Client: The target is the lysozyme inhibitor LprI-like N-terminal domain-containing protein from Pseudovibrio axinellae.

Target sequence: MKSFQKLFFCFSLILIHSAISATAQTPTKQEIEVIAKCVENRGGGYPAMACYGEVTEECIGEAYQNSKMVYCAVQEYMIWDQRLNAAYQKIMKVAKPQVKTSLKSAQKSWIKFRDETCSANAMVFEGGTLASLIMADCLSEQTAVRSLQLEQFITEADLFD

Starting antibody Fv, numbered sequentially along each chain: VH: EVQLVESGGGLVQPGGSLRLSCAASGFTSLRYAFHWVRQAPGKGLEWVAYISLRKGDTSYADSVKGRFTISADTSKNTAYLQMNSLRAEDTAVYYCARTYSFNKYQGPPAYWGQGTLVTVSS VL: DIQMTQSPSSLSASVGDRVTITCRASQSIISFLAWYQQKPGKAPKLLIYSASSLQSGVPSRFSGSRSGTDFTLTISSLQPEDFATYYCQQLLSTPWTFGQGTKVEIK

Modelled complex:
């Protein structure tokens, strides 16, 4: 089940164990702006990975309860997921057919890679309290990397009709 | 699986320098931190230094502040401990360990290297 | 700095015994405590994290508990492979100090 999300078009609906309330959780406007401003100030691309963790850390603040830390990691994951989907849809509007086909295949492979990588990281603490946190935070980090890659690719896609 | 391999230990005179390396294999993450922990012969464990990969934050035990510097090269998945002005009491096996770090929370090191021996004697 | 006072420094026990080792933190560390086992010439092995969470692959005869700033590692029925030195470590704030260790020896 974890390796195969049956989503027909979007990578944003990933089942994360009990760590995510499936429908109740949304990022705040302020949280979205933290990431957006940070990425802009860093000029996008891999240097903007310094922005990964900024929302999670602010949200956690002084808290130490596992459930709060997981909640905060999911808040940031959802921001990067929104950015990823926006970048993907923009590329799909303008890219040539062979680029669309290759990118669609690449995203399918990336989802499998992300899910398996994050599952492996969480398995170090399987059965313990850290597994959910590591899973949620791993998904956030991996999605941040991919979001920034696709956003950089948009710049290059403007060169190809 | 994560594996950690320390290197760079050896015999050195008091006042000398050594540089330890800890090469990590397996998955990497910016949330991933490196620790150095040492154990003098016949003694207990002593935490020495820490580096966070996300923001580059470092921290040191008082016994080594000003003499030791921890650093990391994320492209090589490797941490380093530069040890200067070495003293006889720095003689120990030096272990590298990995943790996940969330604000104040330090996850425990699930994996340790096998250690590298540093001997400081005149 | 948070000091971790571990007791006893050593103990002798027989296979099958119930063994209890304690660590006291000099101030609250909430549940940010780990327990390690170390055999001679080997690196430490994580047993318990977050005071009471059993690490994957560790036998269920090991358990951890917390009462305020007092933390306990219990081995419910000591086995031959459990003769080792045990350490606690606080993981709340730097320096992430260890207890002095408890050597568990065969009687």

Consultant: Every structure and binding effect here comes from computation rather than measurement.

Client: The first step pairs VH Ser29→Glu with VH Pro108→Glu. Ser29 hydrogen-bonds to target Glu141, and Pro108 rests on target Phe125. Keep or toss?

Consultant: Toss; predicted binding is far worse, with no reliable pose. One new carboxylate would face an acid and the other a hydrophobic ring, so either could be responsible.

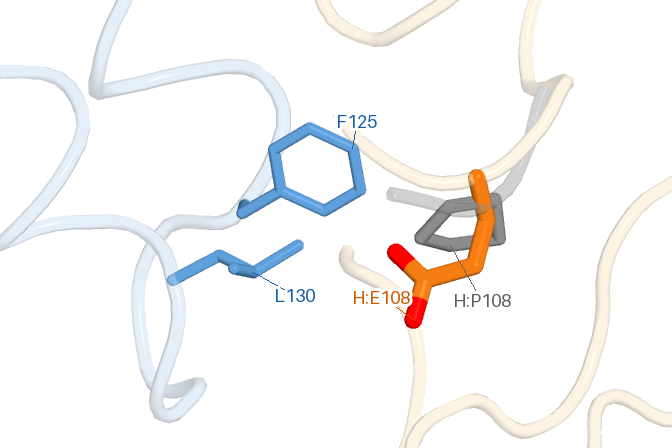
VH Pro108→Glu overlaid on the earlier pose near target Phe125 and Leu130, with the old side chain gray, the new orange and the target blue. The close-ups each come from a single predicted structure, whose polar contacts are dashed; the text counts only contacts that most of the models share.

Client: VH Tyr100, in CDR-H3, packs against target Ile134. Where does Tyr100→Ile stand relative to the baseline?

Consultant: Far behind in predicted binding, and the complex cannot be modelled confidently. A shorter, branched side chain may not fill the ring's space.

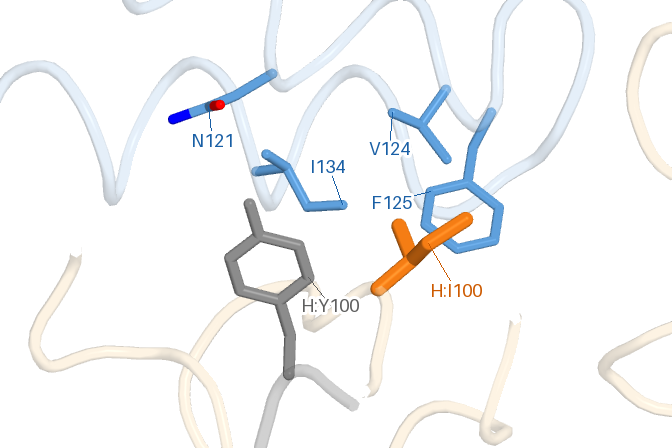
VH Tyr100→Ile overlaid on the earlier pose, with target Asn121, Val124, Phe125 and Ile134.

Client: VH Asn103 lies against target Glu57 and hydrogen-bonds to its backbone. Does Asn103→Gly favour binding?

Consultant: The prediction favours it, making this the baseline. Glycine only grazes Glu57, while VH Lys55 loses its salt bridge there and VH Arg54 its bond to target Ala50. Those losses don't explain a gain; perhaps glycine lets the loop settle more comfortably.

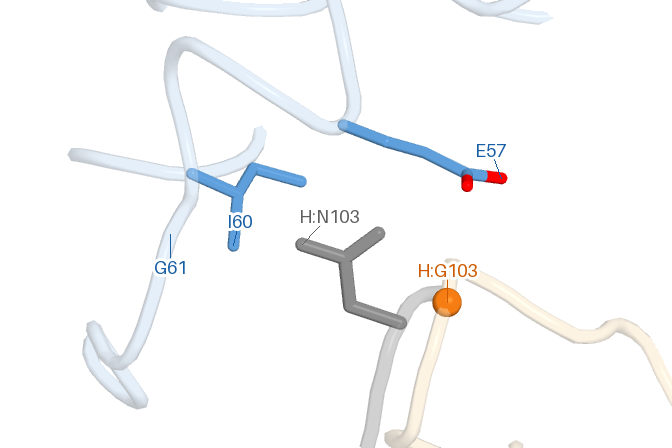
VH Asn103→Gly beside target Glu57, Ile60 and Gly61.

Client: Next are VH Ser101→Lys and VL Phe32→Tyr. Ser101 has no stable contact, and Phe32 packs against target Tyr64. Keep or toss?

Consultant: Keep both; predicted binding improves. Tyr32 retains the packing and adds a hydrogen bond to Tyr64's backbone, while Lys101 finds no steady partner and VH Arg54 loses its salt bridge to target Glu57. The added hydroxyl plausibly helps, but neither swap is tested alone.

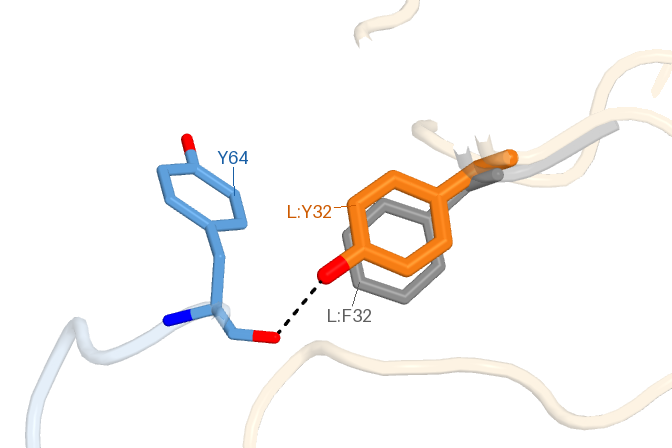
VL Phe32→Tyr beside target Tyr64.

Client: VH Gly107 just brushes target Leu130. Where does Gly107→Thr stand?

Consultant: Ahead in the predictions, so it joins the baseline. Threonine packs against target Phe125, probably covering hydrophobic surface that glycine cannot. That seems to outweigh contacts lost elsewhere, including VL Tyr49's bond to Phe125's backbone.

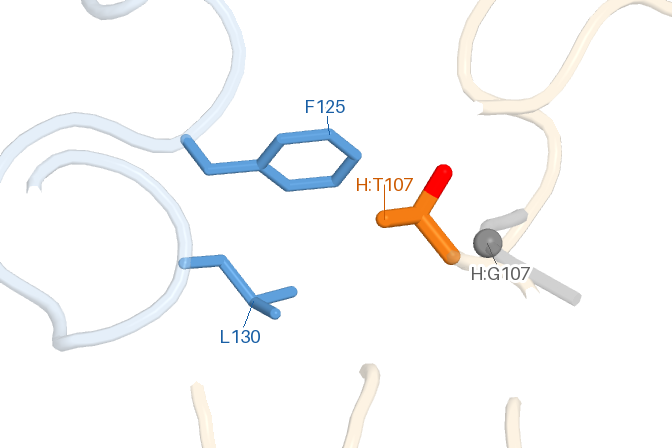
VH Gly107→Thr with target Phe125 and Leu130.

Client: Do VH Ser29→Leu and VH Gly103→Lys together favour binding? Ser29 bonds to target Glu141, and Gly103's backbone now bonds to target Glu57.

Consultant: They strongly disfavour it in the model, which finds no dependable pose. Leucine cannot replace serine's hydrogen bond, and lysine may crowd the loop despite the nearby acid. Their effects can't be separated.

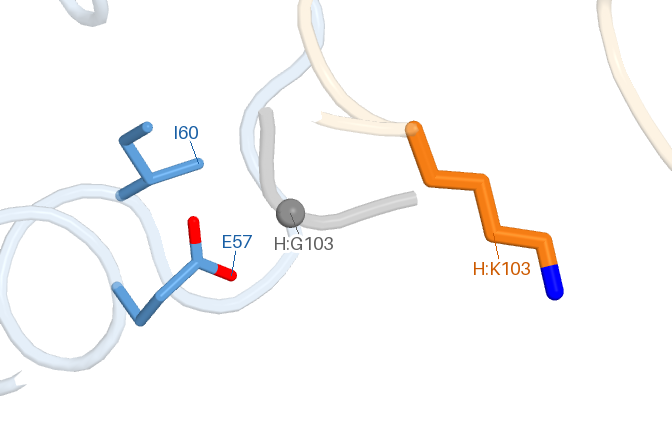
VH Gly103→Lys overlaid on the earlier pose near target Glu57 and Ile60.

Client: Now VH Arg31→Gln with VL Tyr49→Ala. Arg31 forms salt bridges with target Glu57 and Asp137, and packs against and hydrogen-bonds to target Tyr52. Framework Tyr49 covers target Phe125 and Leu130. Keep or toss?

Consultant: Toss; predicted binding falls sharply. The pose shifts. Gln31 still touches Tyr52 and hydrogen-bonds to Asp137, but both salt bridges vanish, and Ala49 has no lasting contact. Losing charge pairing and hydrophobic cover together probably explains the drop.

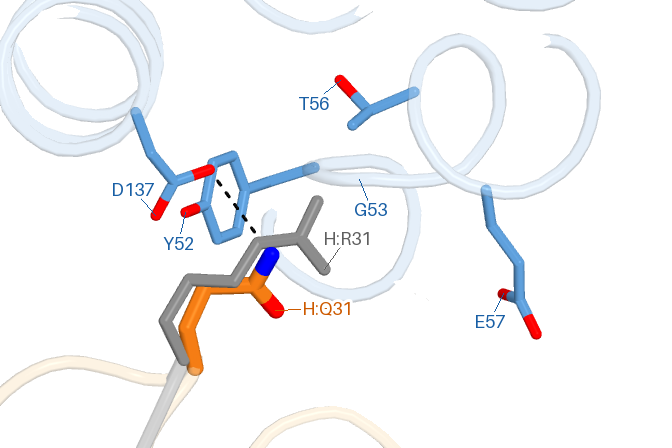
VH Arg31→Gln with target Tyr52, Glu57 and Asp137.

Client: Where does VH Arg31→His plus VH Arg54→Thr stand? Arg31 bridges those same acids. Arg54, in CDR-H2, pairs with target Glu54 and lies along target Tyr52 and Gly53.

Consultant: Far behind, by prediction, with no trustworthy pose. Threonine is neutral and histidine mostly so, and both are shorter than arginine, which likely leaves this acidic patch poorly matched.

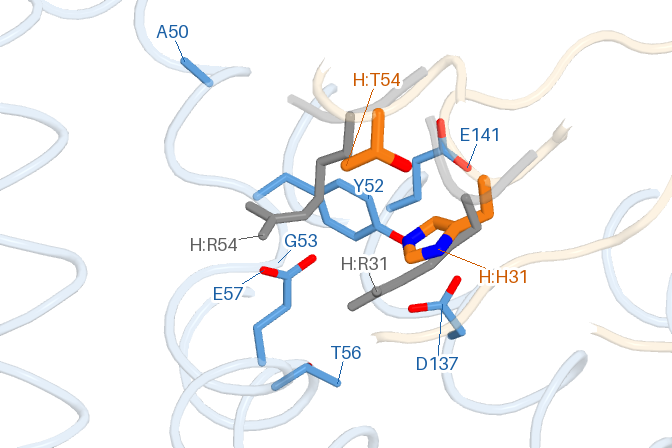
VH Arg31→His and Arg54→Thr near target Tyr52, Glu57 and Asp137.

Client: VL Ile30, in CDR-L1, has no steady contact in this baseline. Does Ile30→Ser favour binding or disfavour it?

Consultant: Neither, the model suggests, so the baseline stays. Serine makes no steady contact either, as expected of a position at the interface's edge.

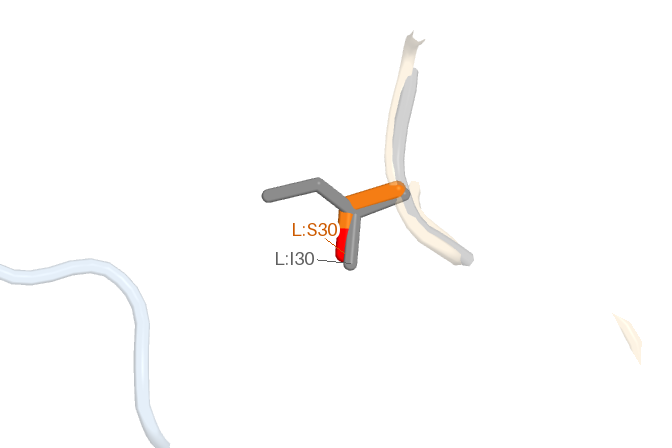
VL Ile30→Ser, with no target residue close enough to draw.

Client: VH Tyr100→Glu comes with VH Tyr105→Lys. Tyr100 touches target Ile134, and Tyr105 touches target Met69 and Leu130. Keep or toss?

Consultant: Toss; expected binding is much worse, and the pose is uncertain. Both swaps put charges against nonpolar surface, where shedding water is probably costly.

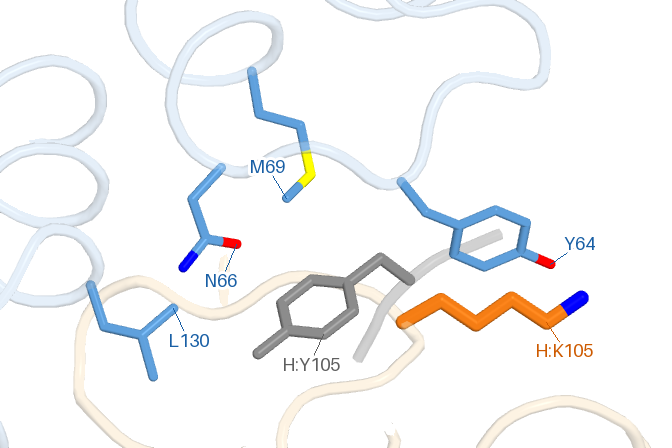
VH Tyr105→Lys overlaid on the earlier pose near target Tyr64, Met69 and Leu130.

Client: Where does VH Tyr105→Phe with VL Leu92→Ile stand? Tyr105 sits on target Met69 and Leu130, and Leu92 on target Tyr64.

Consultant: About level in predicted binding, so neither is adopted. Phe105 keeps both contacts and adds Tyr64, while Ile92 packs against Tyr64 and bonds to it through its own backbone. The hydroxyl at VH 105 appears dispensable, at least in this pairing.

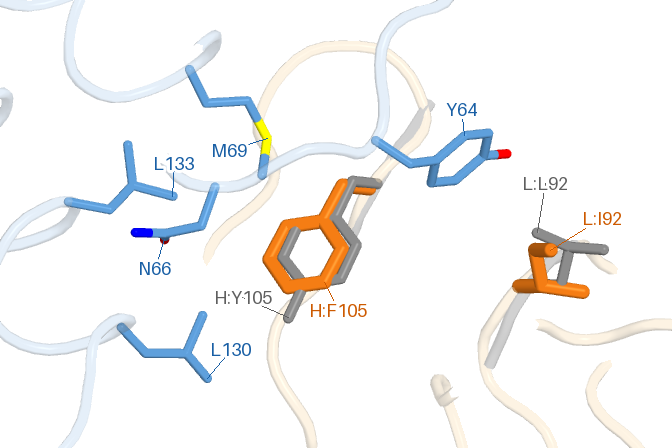
VH Tyr105→Phe and VL Leu92→Ile with target Tyr64, Met69 and Leu130.

Client: VL Tyr49 packs against target Phe125 and Leu130. Does Tyr49→Phe favour binding?

Consultant: It makes little predicted difference, and tyrosine stays. Phenylalanine preserves both contacts, suggesting that the ring does the work.

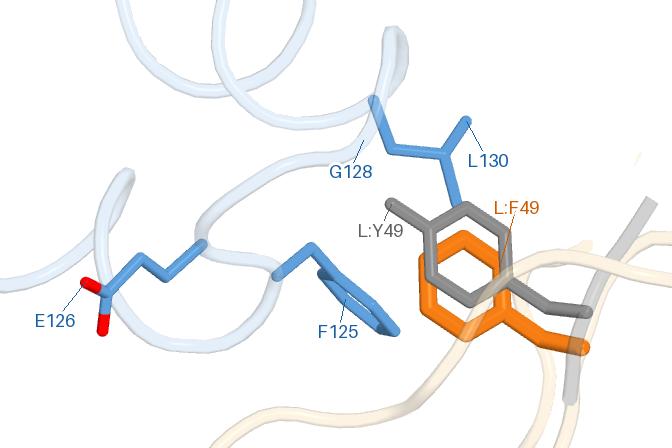
VL Tyr49→Phe with target Phe125 and Leu130.

Client: VH Thr107 leans on target Phe125. Thr107→Ala: keep or toss?

Consultant: Toss; modelled binding worsens. Alanine merely skims target Leu130, and neighbouring VH Pro108 also loses Phe125. Like glycine, alanine seems too small here.

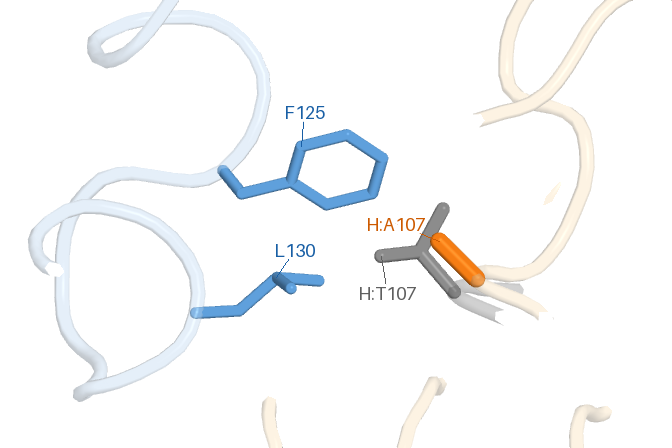
VH Thr107→Ala with target Phe125 and Leu130.

Client: VH Leu30, in CDR-H1, packs against target Tyr52, and its backbone bonds to target Glu141. Where does Leu30→Val stand?

Consultant: Behind the baseline in predicted binding. Valine still touches Tyr52, but the backbone bond disappears, as does VH Arg54's packing on Tyr52. Branching so near the main chain may displace the loop.

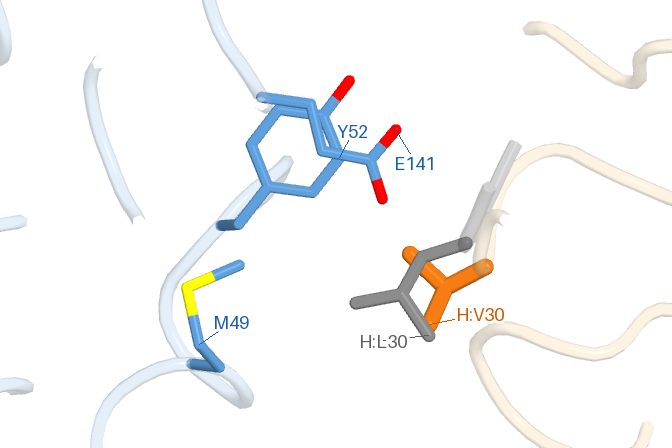
VH Leu30→Val with target Met49, Tyr52 and Glu141.

Client: Do VH Gln106→Phe and VL Gln55→Leu favour binding? Gln106 has no stable partner, and Gln55 bonds to the backbone of target Val124.

Consultant: The prediction favours them, and both stay. Leu55 trades that bond for packing against target Val124 and Phe125, while Phe106 makes no steady contact. Nearby, VH Phe102 gains target Ile60 and Met69, and VH Thr107 moves from Phe125 to target Leu130. Better hydrophobic coverage may be the reason, though neither swap can take sole credit.

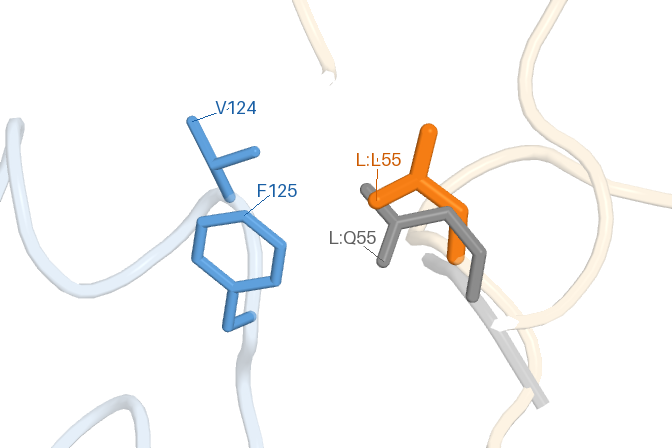
VL Gln55→Leu with target Val124 and Phe125.

Client: Which design comes out best?

Consultant: That last one, predicted to bind far better than the start, with a confidently modelled interface. It carries VH Ser101→Lys, Asn103→Gly, Gln106→Phe and Gly107→Thr, plus VL Phe32→Tyr and Gln55→Leu.

Final sequence: VH: EVQLVESGGGLVQPGGSLRLSCAASGFTSLRYAFHWVRQAPGKGLEWVAYISLRKGDTSYADSVKGRFTISADTSKNTAYLQMNSLRAEDTAVYYCARTYKFGKYFTPPAYWGQGTLVTVSS VL: DIQMTQSPSSLSASVGDRVTITCRASQSIISYLAWYQQKPGKAPKLLIYSASSLLSGVPSRFSGSRSGTDFTLTISSLQPEDFATYYCQQLLSTPWTFGQGTKVEIK

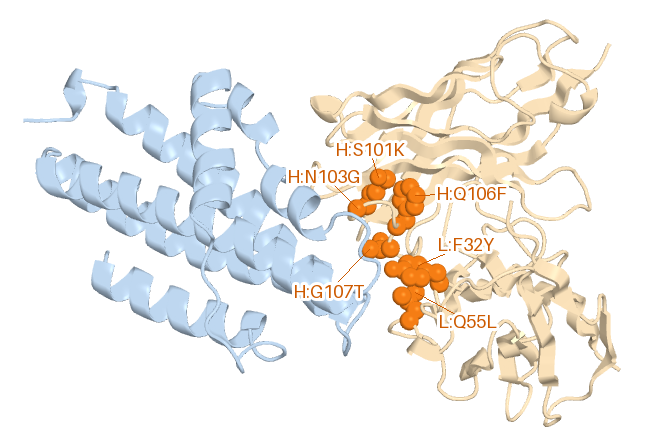
The final complex, with the target pale blue, the binder pale orange and side chains that differ from the start as orange spheres.

Client: So what does this target want from a binder?

Consultant: The predictions favour positive charge facing its acids: VH Arg31 at target Glu57 and Asp137, VH Arg54 and Lys55 at target Glu54, and VH Lys104 at target Glu62. Alongside, VH Ser29 and the backbone of VH Leu30 hydrogen-bond to target Glu141.

They also favour covering the target's hydrophobic surface around Met69, Val124, Phe125, Leu130, Leu133 and Ile134. The best design uses rings at VH 100, 102 and 105 and VL 49, plus VH Thr107, VH Pro108 and VL Leu55. Phenylalanine appears to serve as well as tyrosine at VH 105 and VL 49. Glycine suits VH 103, and VL Tyr32 offers target Tyr64 both a ring and a hydrogen bond.

On single-swap evidence, the predictions argue against isoleucine at VH 100, valine at VH 30, and glycine or alanine at VH 107. Paired swaps suggest, less directly, avoiding charges against the hydrophobic surface and leaving VH Ser29 and the two arginines in place.